The target is a HEPN domain-containing protein from Deinococcus, possibly a single domain of it.

Target sequence: MTPFEKARISLQAALQLLKASPSAQAHNQVVHHLHDAHDLIRPETKSGSTGQPFEPLKPKLLSFSQYQRHATEARDHTQEALDELEFMLEEGISAEWVNSIADSIHEAYEKL

Starting nanobody (VHH), numbered sequentially along the chain: EVQLVESGGGLVQAGGSLRLSCVASGIILGGRLLAWYRQPPGNERDWVATIYRSKIHYADSVKGRFTVSRDNAKNTLYLQMNSLEPEDTATYYCWDYEARIWGQGTLVTVSS

The two are predicted to dock like this:
């Protein structure tokens, strides 16, 4: 299974948790799934400024109230990343696509 | 019933321009993942461009020459094609990712 196919599975898991009733355990699991998906795809990203892959997502302190407030936004960004990843897998991989997917994962991650 | 109907194709000289339209019925385009494909005579369909929410991606062969846009008030997807070349000759299709449907296509012929 390719890193992109593994990332698809991680994003699906995050999305299912974001659609379910909030819990601290779900929050922790979503953050880990998003981090894992980002790590799997970022080697194929290419920063416009450095030409290097994107940096790993930074560790963050979890706030359950932030999760409750922003879960819908994080869900929307996660769905965007998943849809783009699935389309890219059908049509072919490029750094531009991978950058866009990584940005959506980062946006979802930041909201949580 | 969901339908996509392409129009605007025709015969054009190399270096010319055309604007294709894809009118949707049965769905509201909104921020849906929509794509343009083309099928050159005797060949398979090739991806041309994608629009999803605010994100737009192009195949390398059309970057800088083609522009995708969407008019939500008219429920219409557009493809502006500039600097056309004979290799752009194809039947052009719009596609909706969620519904997995194709339009009927519109023929573009670019003469040298």
């Amino acid at each position: 299974m390719t890193p992109f196919e593994k990332a698809r599975i991680s994003l699906q898991a995050a999305l299912q948790l974001l659609k379910a009733s909030p819990s601290a355990q779900a929050h922790n699991q979503v953050v880990h799934h998003l981090h894992d998906a980002h790590d799997l795809i970022r080697p194929e990203t290419k920063s416009g400024s450095t030409g290097q892959p994107f940096e790993p997502l930074k560790p963050k302190l979890l706030s359950f109230s932030q999760y409750q407030r922003h879960a819908t936004e994080a869900r929307d960004h996660t769905q965007e990343a998943l849809d783009e990843l699935e389309f890219m897998l059908e049509e072919g991989i490029s750094a531009e696509w991978v950058n866009s997917i990584a940005d959506s994962i980062h946006e979802a991650y930041e909201k949580l | 019933e969901v339908q996509l109907v392409e129009s605007g194709g025709g015969l054009v000289q190399a270096g010319g321009s055309l604007r294709l339209s894809c009118v949707a019925s049965g769905i509201i385009l909104g921020g849906r993942l929509l794509a343009w494909y083309r099928q050159p005579p005797g060949n398979e369909r090739d991806w041309v461009a994608t629009i999803y929410r605010s994100k737009i991606h192009y195949a390398d062969s059309v970057k800088g020459r083609f522009t995708v846009s969407r008019d939500n008030a008219k429920n219409t997807l557009y493809l502006q094609m500039n600097s056309l070349e004979p290799e752009d000759t194809a039947t052009y299709y719009c596609w909706d990712y969620e519904a997995r449907i194709w339009g009927q296509g519109t023929l573009v012929t670019v003469s040298s």

All structures and all effects of the swaps described here are computed predictions, not measurements.

## Design 1

With Leu33Pro/Tyr97Ala, predicted affinity falls sharply from that of the starting nanobody, which remains the baseline. Leu33 in CDR1 and Tyr97 in CDR3 both lie against the target's Asp83 and Phe87, and Tyr97 also hydrogen-bonds to target Glu86. The variant cannot be placed reliably on the target. Lost side-chain bulk or a backbone strained by proline could be responsible.

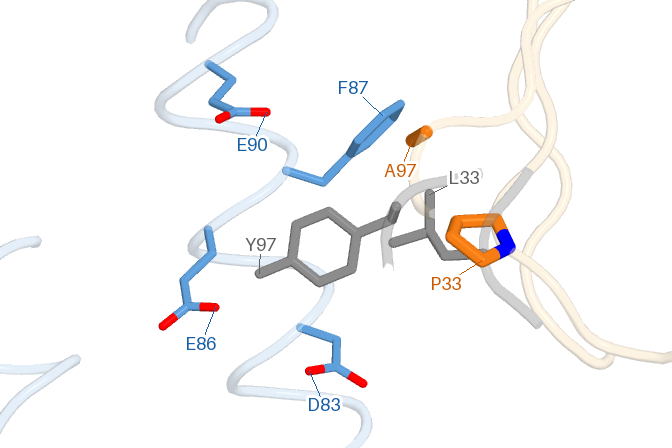
Leu33Pro/Tyr97Ala near target Asp83, Glu86, Phe87 and Glu90, with old side chains in gray, new ones in orange and target residues in blue. The close-ups each come from a single predicted structure, whose polar contacts are dashed; the description keeps to bonds found in a majority of the models.

## Design 2

Gly30Glu/Ile56Leu makes the nanobody more likely to bind, by the model, and becomes the baseline. Position 30 in CDR1 has no consistent contact with the target as either residue. In CDR2, Ile56 has none either, while Leu56 only grazes target Glu96. These contacts do not explain the gain, and neither swap can be credited alone.

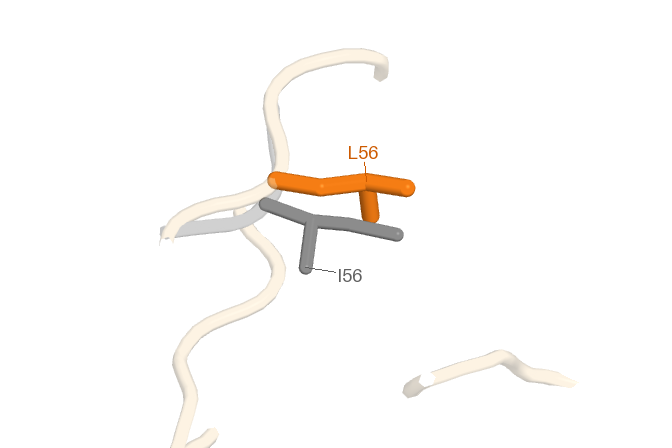
Ile56Leu, with no target residue near enough to be drawn.

## Design 3

Leu33Phe raises predicted affinity and is carried forward with Glu30 and Leu56. Phenylalanine meets the same target residues as leucine, Asp83 and Phe87. The binder's Thr50 also comes against Phe87, while its Trp47 loses contact with target Glu91. A larger, flat ring probably fills the space beside the target's aromatic side chain more completely.

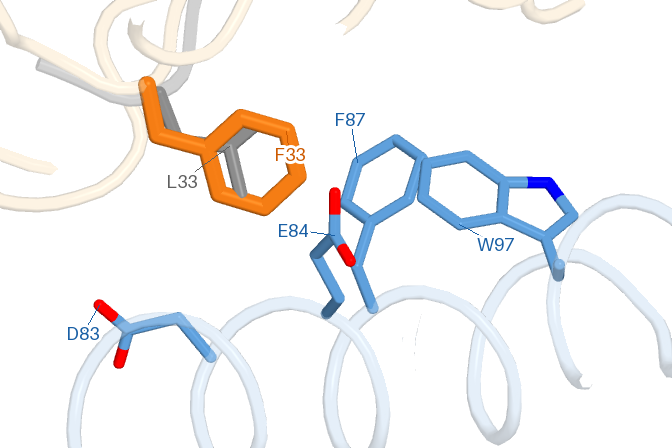
Leu33Phe beside target Asp83, Glu84, Phe87 and Trp97.

## Design 4

Phe33Thr/Tyr58Gln leaves the nanobody far less likely to bind, by the model. In the baseline, Phe33 covers target Asp83 and Phe87, whereas Tyr58 in CDR2 only brushes target Glu96. No dependable arrangement emerges for the variant. Small, polar threonine is the likelier cause, although the pair does not separate the two swaps.

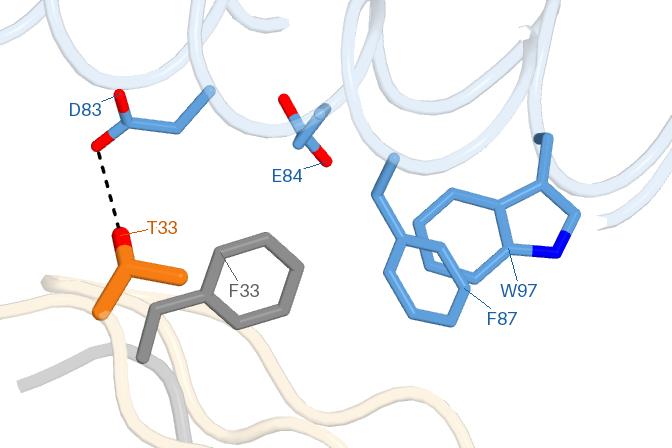
Phe33Thr with target Asp83, Glu84, Phe87 and Trp97.

## Design 5

For Tyr52Phe/Arg53Gln, predicted affinity drops steeply. In CDR2, Tyr52 rests against target Glu80 and Asp83 and hydrogen-bonds to Asp83. Arg53 forms a salt bridge with Glu80 and a hydrogen bond to the backbone of target Asp76. The swaps remove a hydroxyl and a positive charge facing this acidic patch, which may together explain why the model finds no convincing complex.

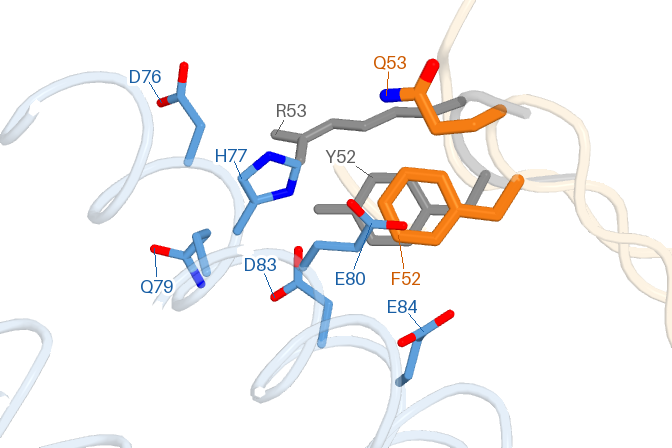
Tyr52Phe/Arg53Gln near target Asp76, Glu80, Asp83 and Glu84.

## Design 6

Tyr52Ile/Tyr58Ser lowers predicted affinity. Ile52 touches target Asp83, Glu84 and Trp97, but gives up tyrosine's contact with Glu80 and cannot hydrogen-bond to Asp83. Ser58 loses the marginal contact with target Glu96. Elsewhere, the binder's Tyr97 gains contact with target Phe87, its Thr50 loses it, and framework Tyr37 separates from target Glu91. The missing hydrogen bonds plausibly contribute.

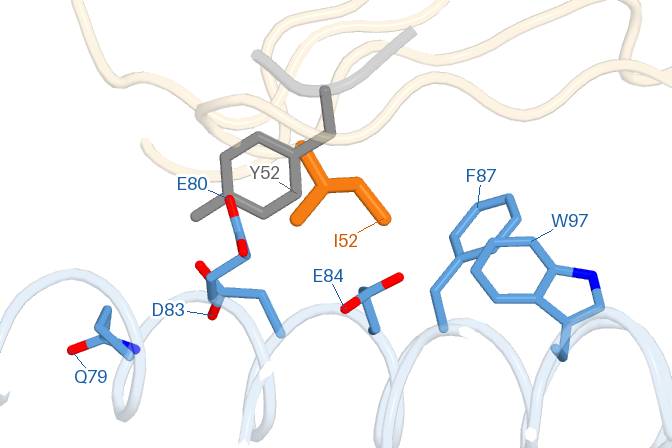
Tyr52Ile among target Glu80, Asp83, Glu84, Phe87 and Trp97.

## Design 7

Phe33Arg alone causes a large fall in predicted affinity. The ring's contacts with target Asp83 and Phe87 give way to a complex too uncertain to interpret. Arginine might seem suited to the surrounding carboxylates, but the result suggests that this position needs nonpolar surface against Phe87 more than a complementary charge.

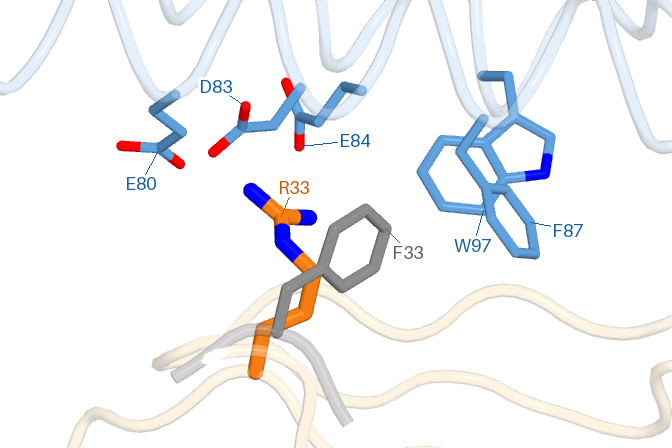
Phe33Arg with target Glu80, Asp83, Glu84, Phe87 and Trp97.

## Design 8

With Leu56Phe/His57Asn, the nanobody is less likely to bind, by the model. His57 in CDR2 lies against target Glu96 and Trp97 and hydrogen-bonds to target Glu96 and Ser100. Asn57 keeps Trp97 and Ser100 but loses Glu96, as does position 56 on becoming phenylalanine. The binder's Lys55 gains nonpolar contact with Ser100, which apparently does not compensate.

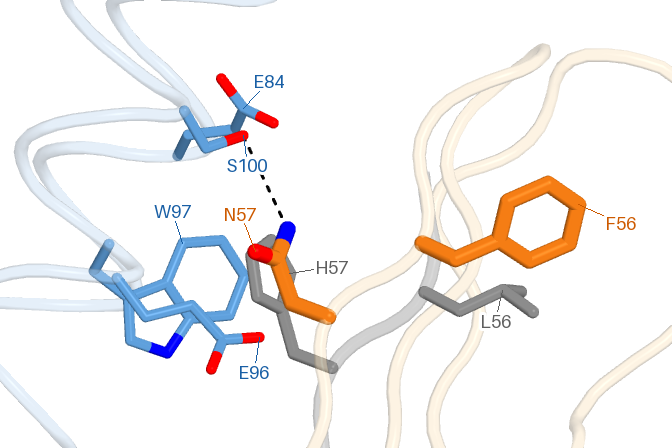
Leu56Phe/His57Asn near target Glu84, Glu96, Trp97 and Ser100.

## Design 9

Predicted affinity falls greatly with Phe33Gln/Arg53Tyr. Glutamine puts a polar amide where the ring met target Asp83 and Phe87, and tyrosine cannot reproduce arginine's salt bridge with target Glu80. The model cannot settle on a position for this nanobody, and either swap could contribute.

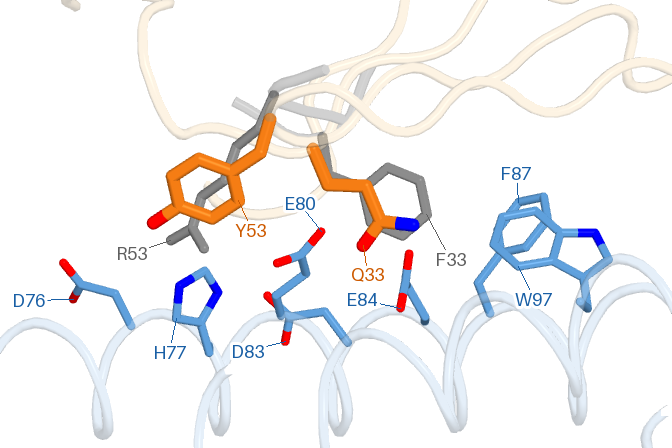
Phe33Gln/Arg53Tyr with target Asp76, Glu80, Asp83 and Phe87.

## Design 10

Arg53Glu reduces predicted affinity. The salt bridge with target Glu80 and the contacts with target Asp76 disappear, leaving glutamate only just within reach of Glu80. Repulsion between carboxylates is a reasonable explanation, though reversing the charge does not show whether a positive one is required.

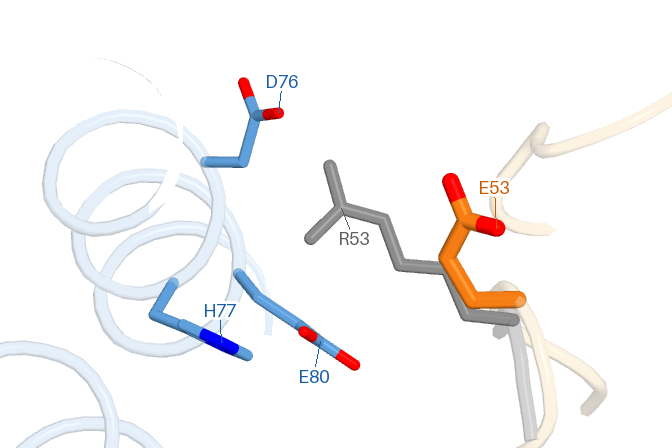
Arg53Glu opposite target Asp76, His77 and Glu80.

## Design 11

By the model, Phe33Trp/Tyr97Phe is much less likely to bind than the baseline. Trp33 still meets target Asp83 and Phe87. The binder's Phe97, lacking a hydroxyl, loses the hydrogen bond to target Glu86 and touches Phe87 instead of Asp83. The binder's Tyr37 also parts from target Glu91, and its Thr50 from Phe87. An oversized indole, the missing hydroxyl or both may unsettle the fit.

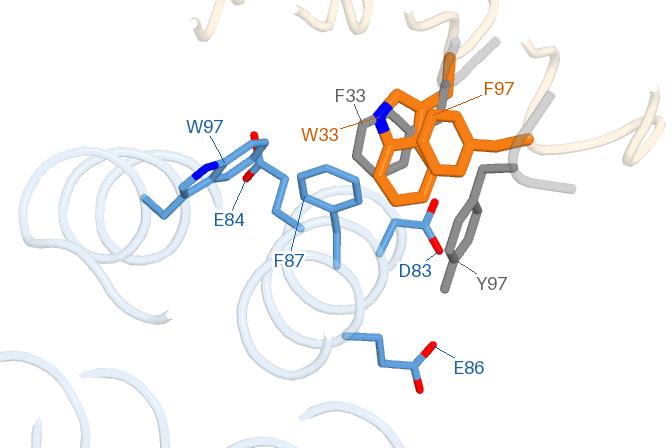
Phe33Trp/Tyr97Phe near target Asp83, Glu86, Phe87 and Trp97.

## Design 12

Phe33Leu/Leu56Asp brings a steep decline in predicted affinity. Leu33 reaches target Phe87 but not Asp83, and Asp56 sits at the fringe of target Glu96, pairing like charges. The binder's Tyr97 trades Asp83 for Phe87, and its Arg53 no longer rests against target Asp76. Undoing the gain of design 3 probably explains part of the loss, and aspartate may add to it.

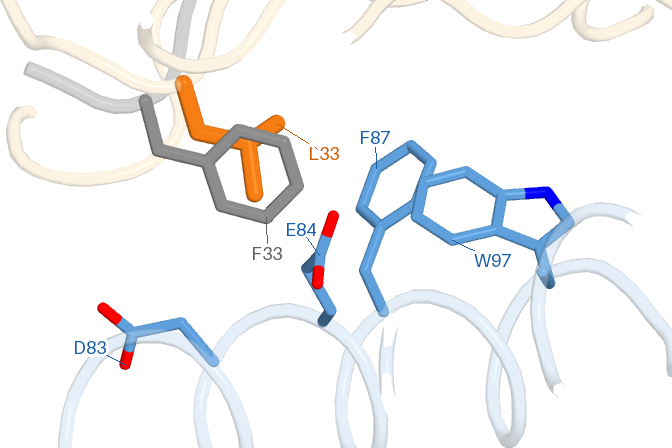
Phe33Leu beside target Asp83, Glu84, Phe87 and Trp97.

## Design 13

With Phe33Leu/Tyr97Leu, predicted affinity is far below the baseline. Leu33 again keeps only target Phe87, while the binder's Leu97 touches target Asp83 but cannot hydrogen-bond to Glu86. The binder's Ala35 gains contact with Phe87, but so small a side chain is unlikely to replace the lost aromatic surface and hydroxyl.

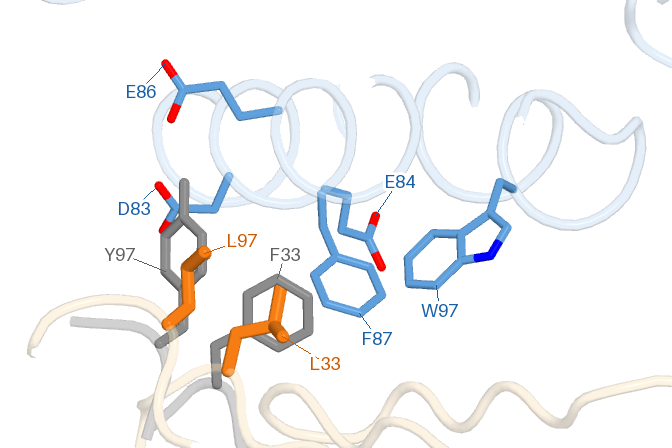
Phe33Leu/Tyr97Leu with target Asp83, Glu84, Glu86 and Phe87.

## Design 14

Thr50Val/Arg53Asn produces a large rise in predicted affinity and becomes the baseline. In CDR2, Val50 keeps threonine's contacts with target Phe87 and Trp97, offering these rings a methyl in place of a hydroxyl. Asn53 gives up target Asp76 and replaces the salt bridge to Glu80 with a hydrogen bond. The binder's Phe33 now also reaches target Glu84, and framework Trp47 regains target Glu91, although framework Asp46 comes near that same acid.

A better nonpolar match at position 50 is an attractive explanation, but neither swap is isolated. Arginine at 53 is evidently dispensable in this combination.

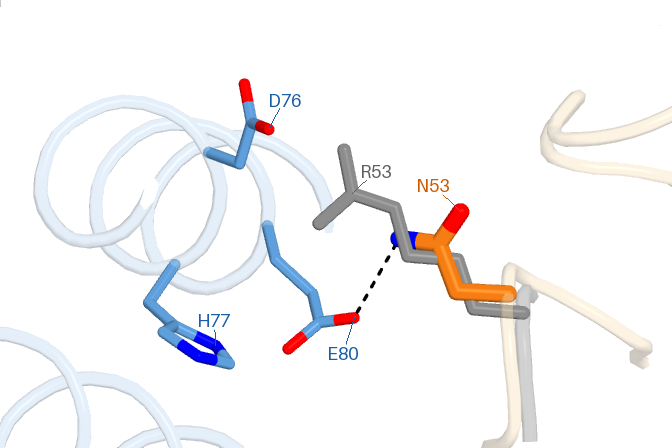
Arg53Asn facing target Asp76, His77 and Glu80.

## Design 15

Lys55His leaves predicted affinity essentially unchanged, and the baseline keeps lysine. Lys55 in CDR2 lies along target Glu80, forms a salt bridge with Glu84 and hydrogen-bonds to target Ser100 and Ser104. His55 loses the salt bridge and Ser104, but hydrogen-bonds to Glu80, Glu84 and Ser100, while the binder's Asn53 adds contact with Glu80. One polar network seems able to substitute for the other.

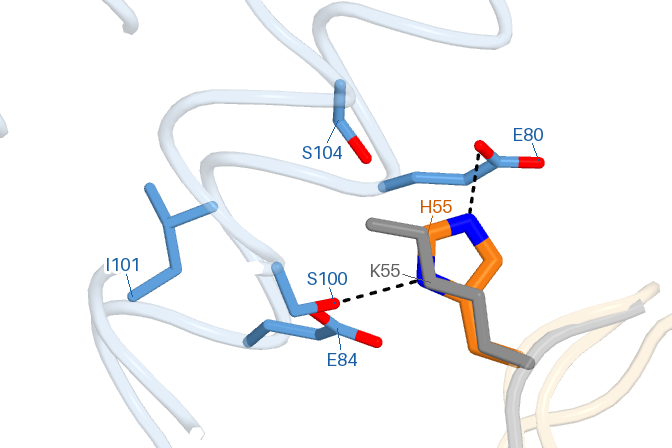
Lys55His among target Glu80, Glu84, Ser100, Ile101 and Ser104.

## Design 16

Lys55Gln/Tyr97Phe makes binding much less likely, by the model. Glutamine cannot keep the salt bridge with target Glu84, and phenylalanine cannot keep the hydrogen bond to target Glu86. No reliable complex is obtained. Since histidine is tolerated at 55 without a salt bridge, suspicion falls on the lost hydroxyl or on a poorer fit of glutamine.

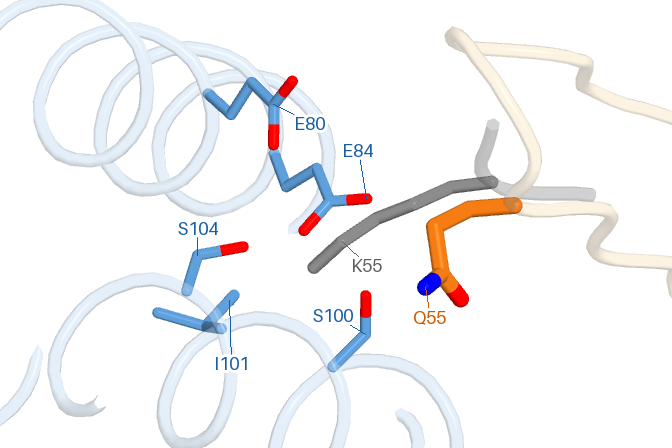
Lys55Gln with target Glu80, Glu84, Ser100, Ile101 and Ser104.

## Design 17

Predicted affinity falls sharply with Phe33Lys/Asn53Tyr. Lys33 forms a salt bridge with target Asp83 but loses the ring's contacts with Glu84 and Phe87. Tyr53 lies against target Asp76 and His77, and its hydrogen bond with Glu80 involves backbone. Framework Tyr37 and Trp47 both lose target Glu91. As in design 7, positive charge seems a poor exchange for the ring, though Tyr53 may share responsibility.

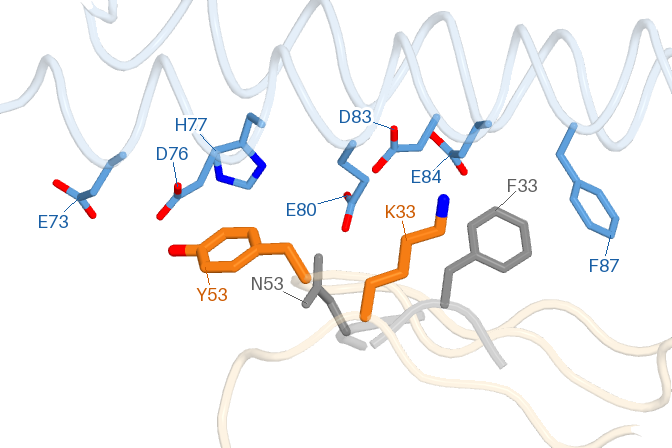
Phe33Lys/Asn53Tyr near target Asp76, His77, Glu80, Asp83 and Phe87.

## Overall result

The best is design 14, which carries Gly30Glu/Leu33Phe/Thr50Val/Arg53Asn/Ile56Leu. Its interface is modelled with confidence, and its predicted affinity is far above that of the starting nanobody.

Final sequence: EVQLVESGGGLVQAGGSLRLSCVASGIILEGRFLAWYRQPPGNERDWVAVIYNSKLHYADSVKGRFTVSRDNAKNTLYLQMNSLEPEDTATYYCWDYEARIWGQGTLVTVSS

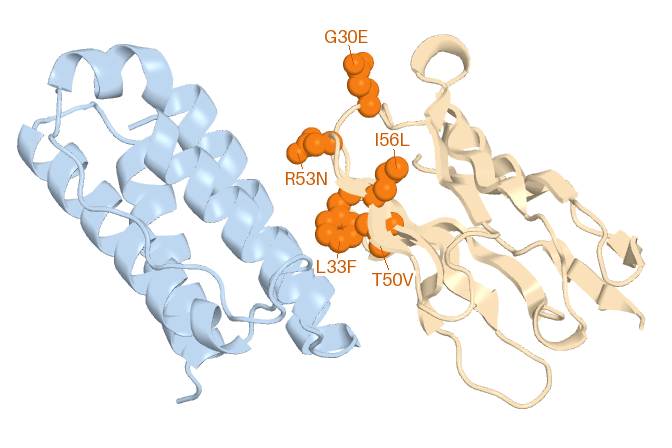
The whole final complex, with the target in pale blue, the binder in pale orange and side chains that differ from the start as orange spheres.

## What the predictions favor

The target offers a helical surface on which Phe87 and Trp97 are surrounded by acidic residues. The predictions favor covering these rings with nonpolar side chains, here the binder's Phe33, Tyr37, Trp47, Val50 and Trp95. The clearest preference is at position 33, where phenylalanine outperforms leucine and arginine when changed alone.

Around this center, the predictions favor hydrogen-bond donors. The binder's Tyr52 pairs with target Asp83, its Tyr97 with Glu86, its Tyr37 with Glu91 and its Asn53 with Glu80. Lysine or histidine at binder position 55, together with His57, engages target Glu84 and Ser100. The binder's Lys63 and Arg100 form salt bridges with target Glu96 and Glu90, respectively, though neither is varied here.

The predictions argue against an acid at binder position 53 and against arginine at 33. Every design with a polar residue, proline or tryptophan at 33, or without tyrosine at 52 or 97, also fares worse, but apart from Phe33Arg these cases all involve paired swaps. Despite the target's acidity, added positive charge is not predicted to make up for lost nonpolar contact with its Phe87.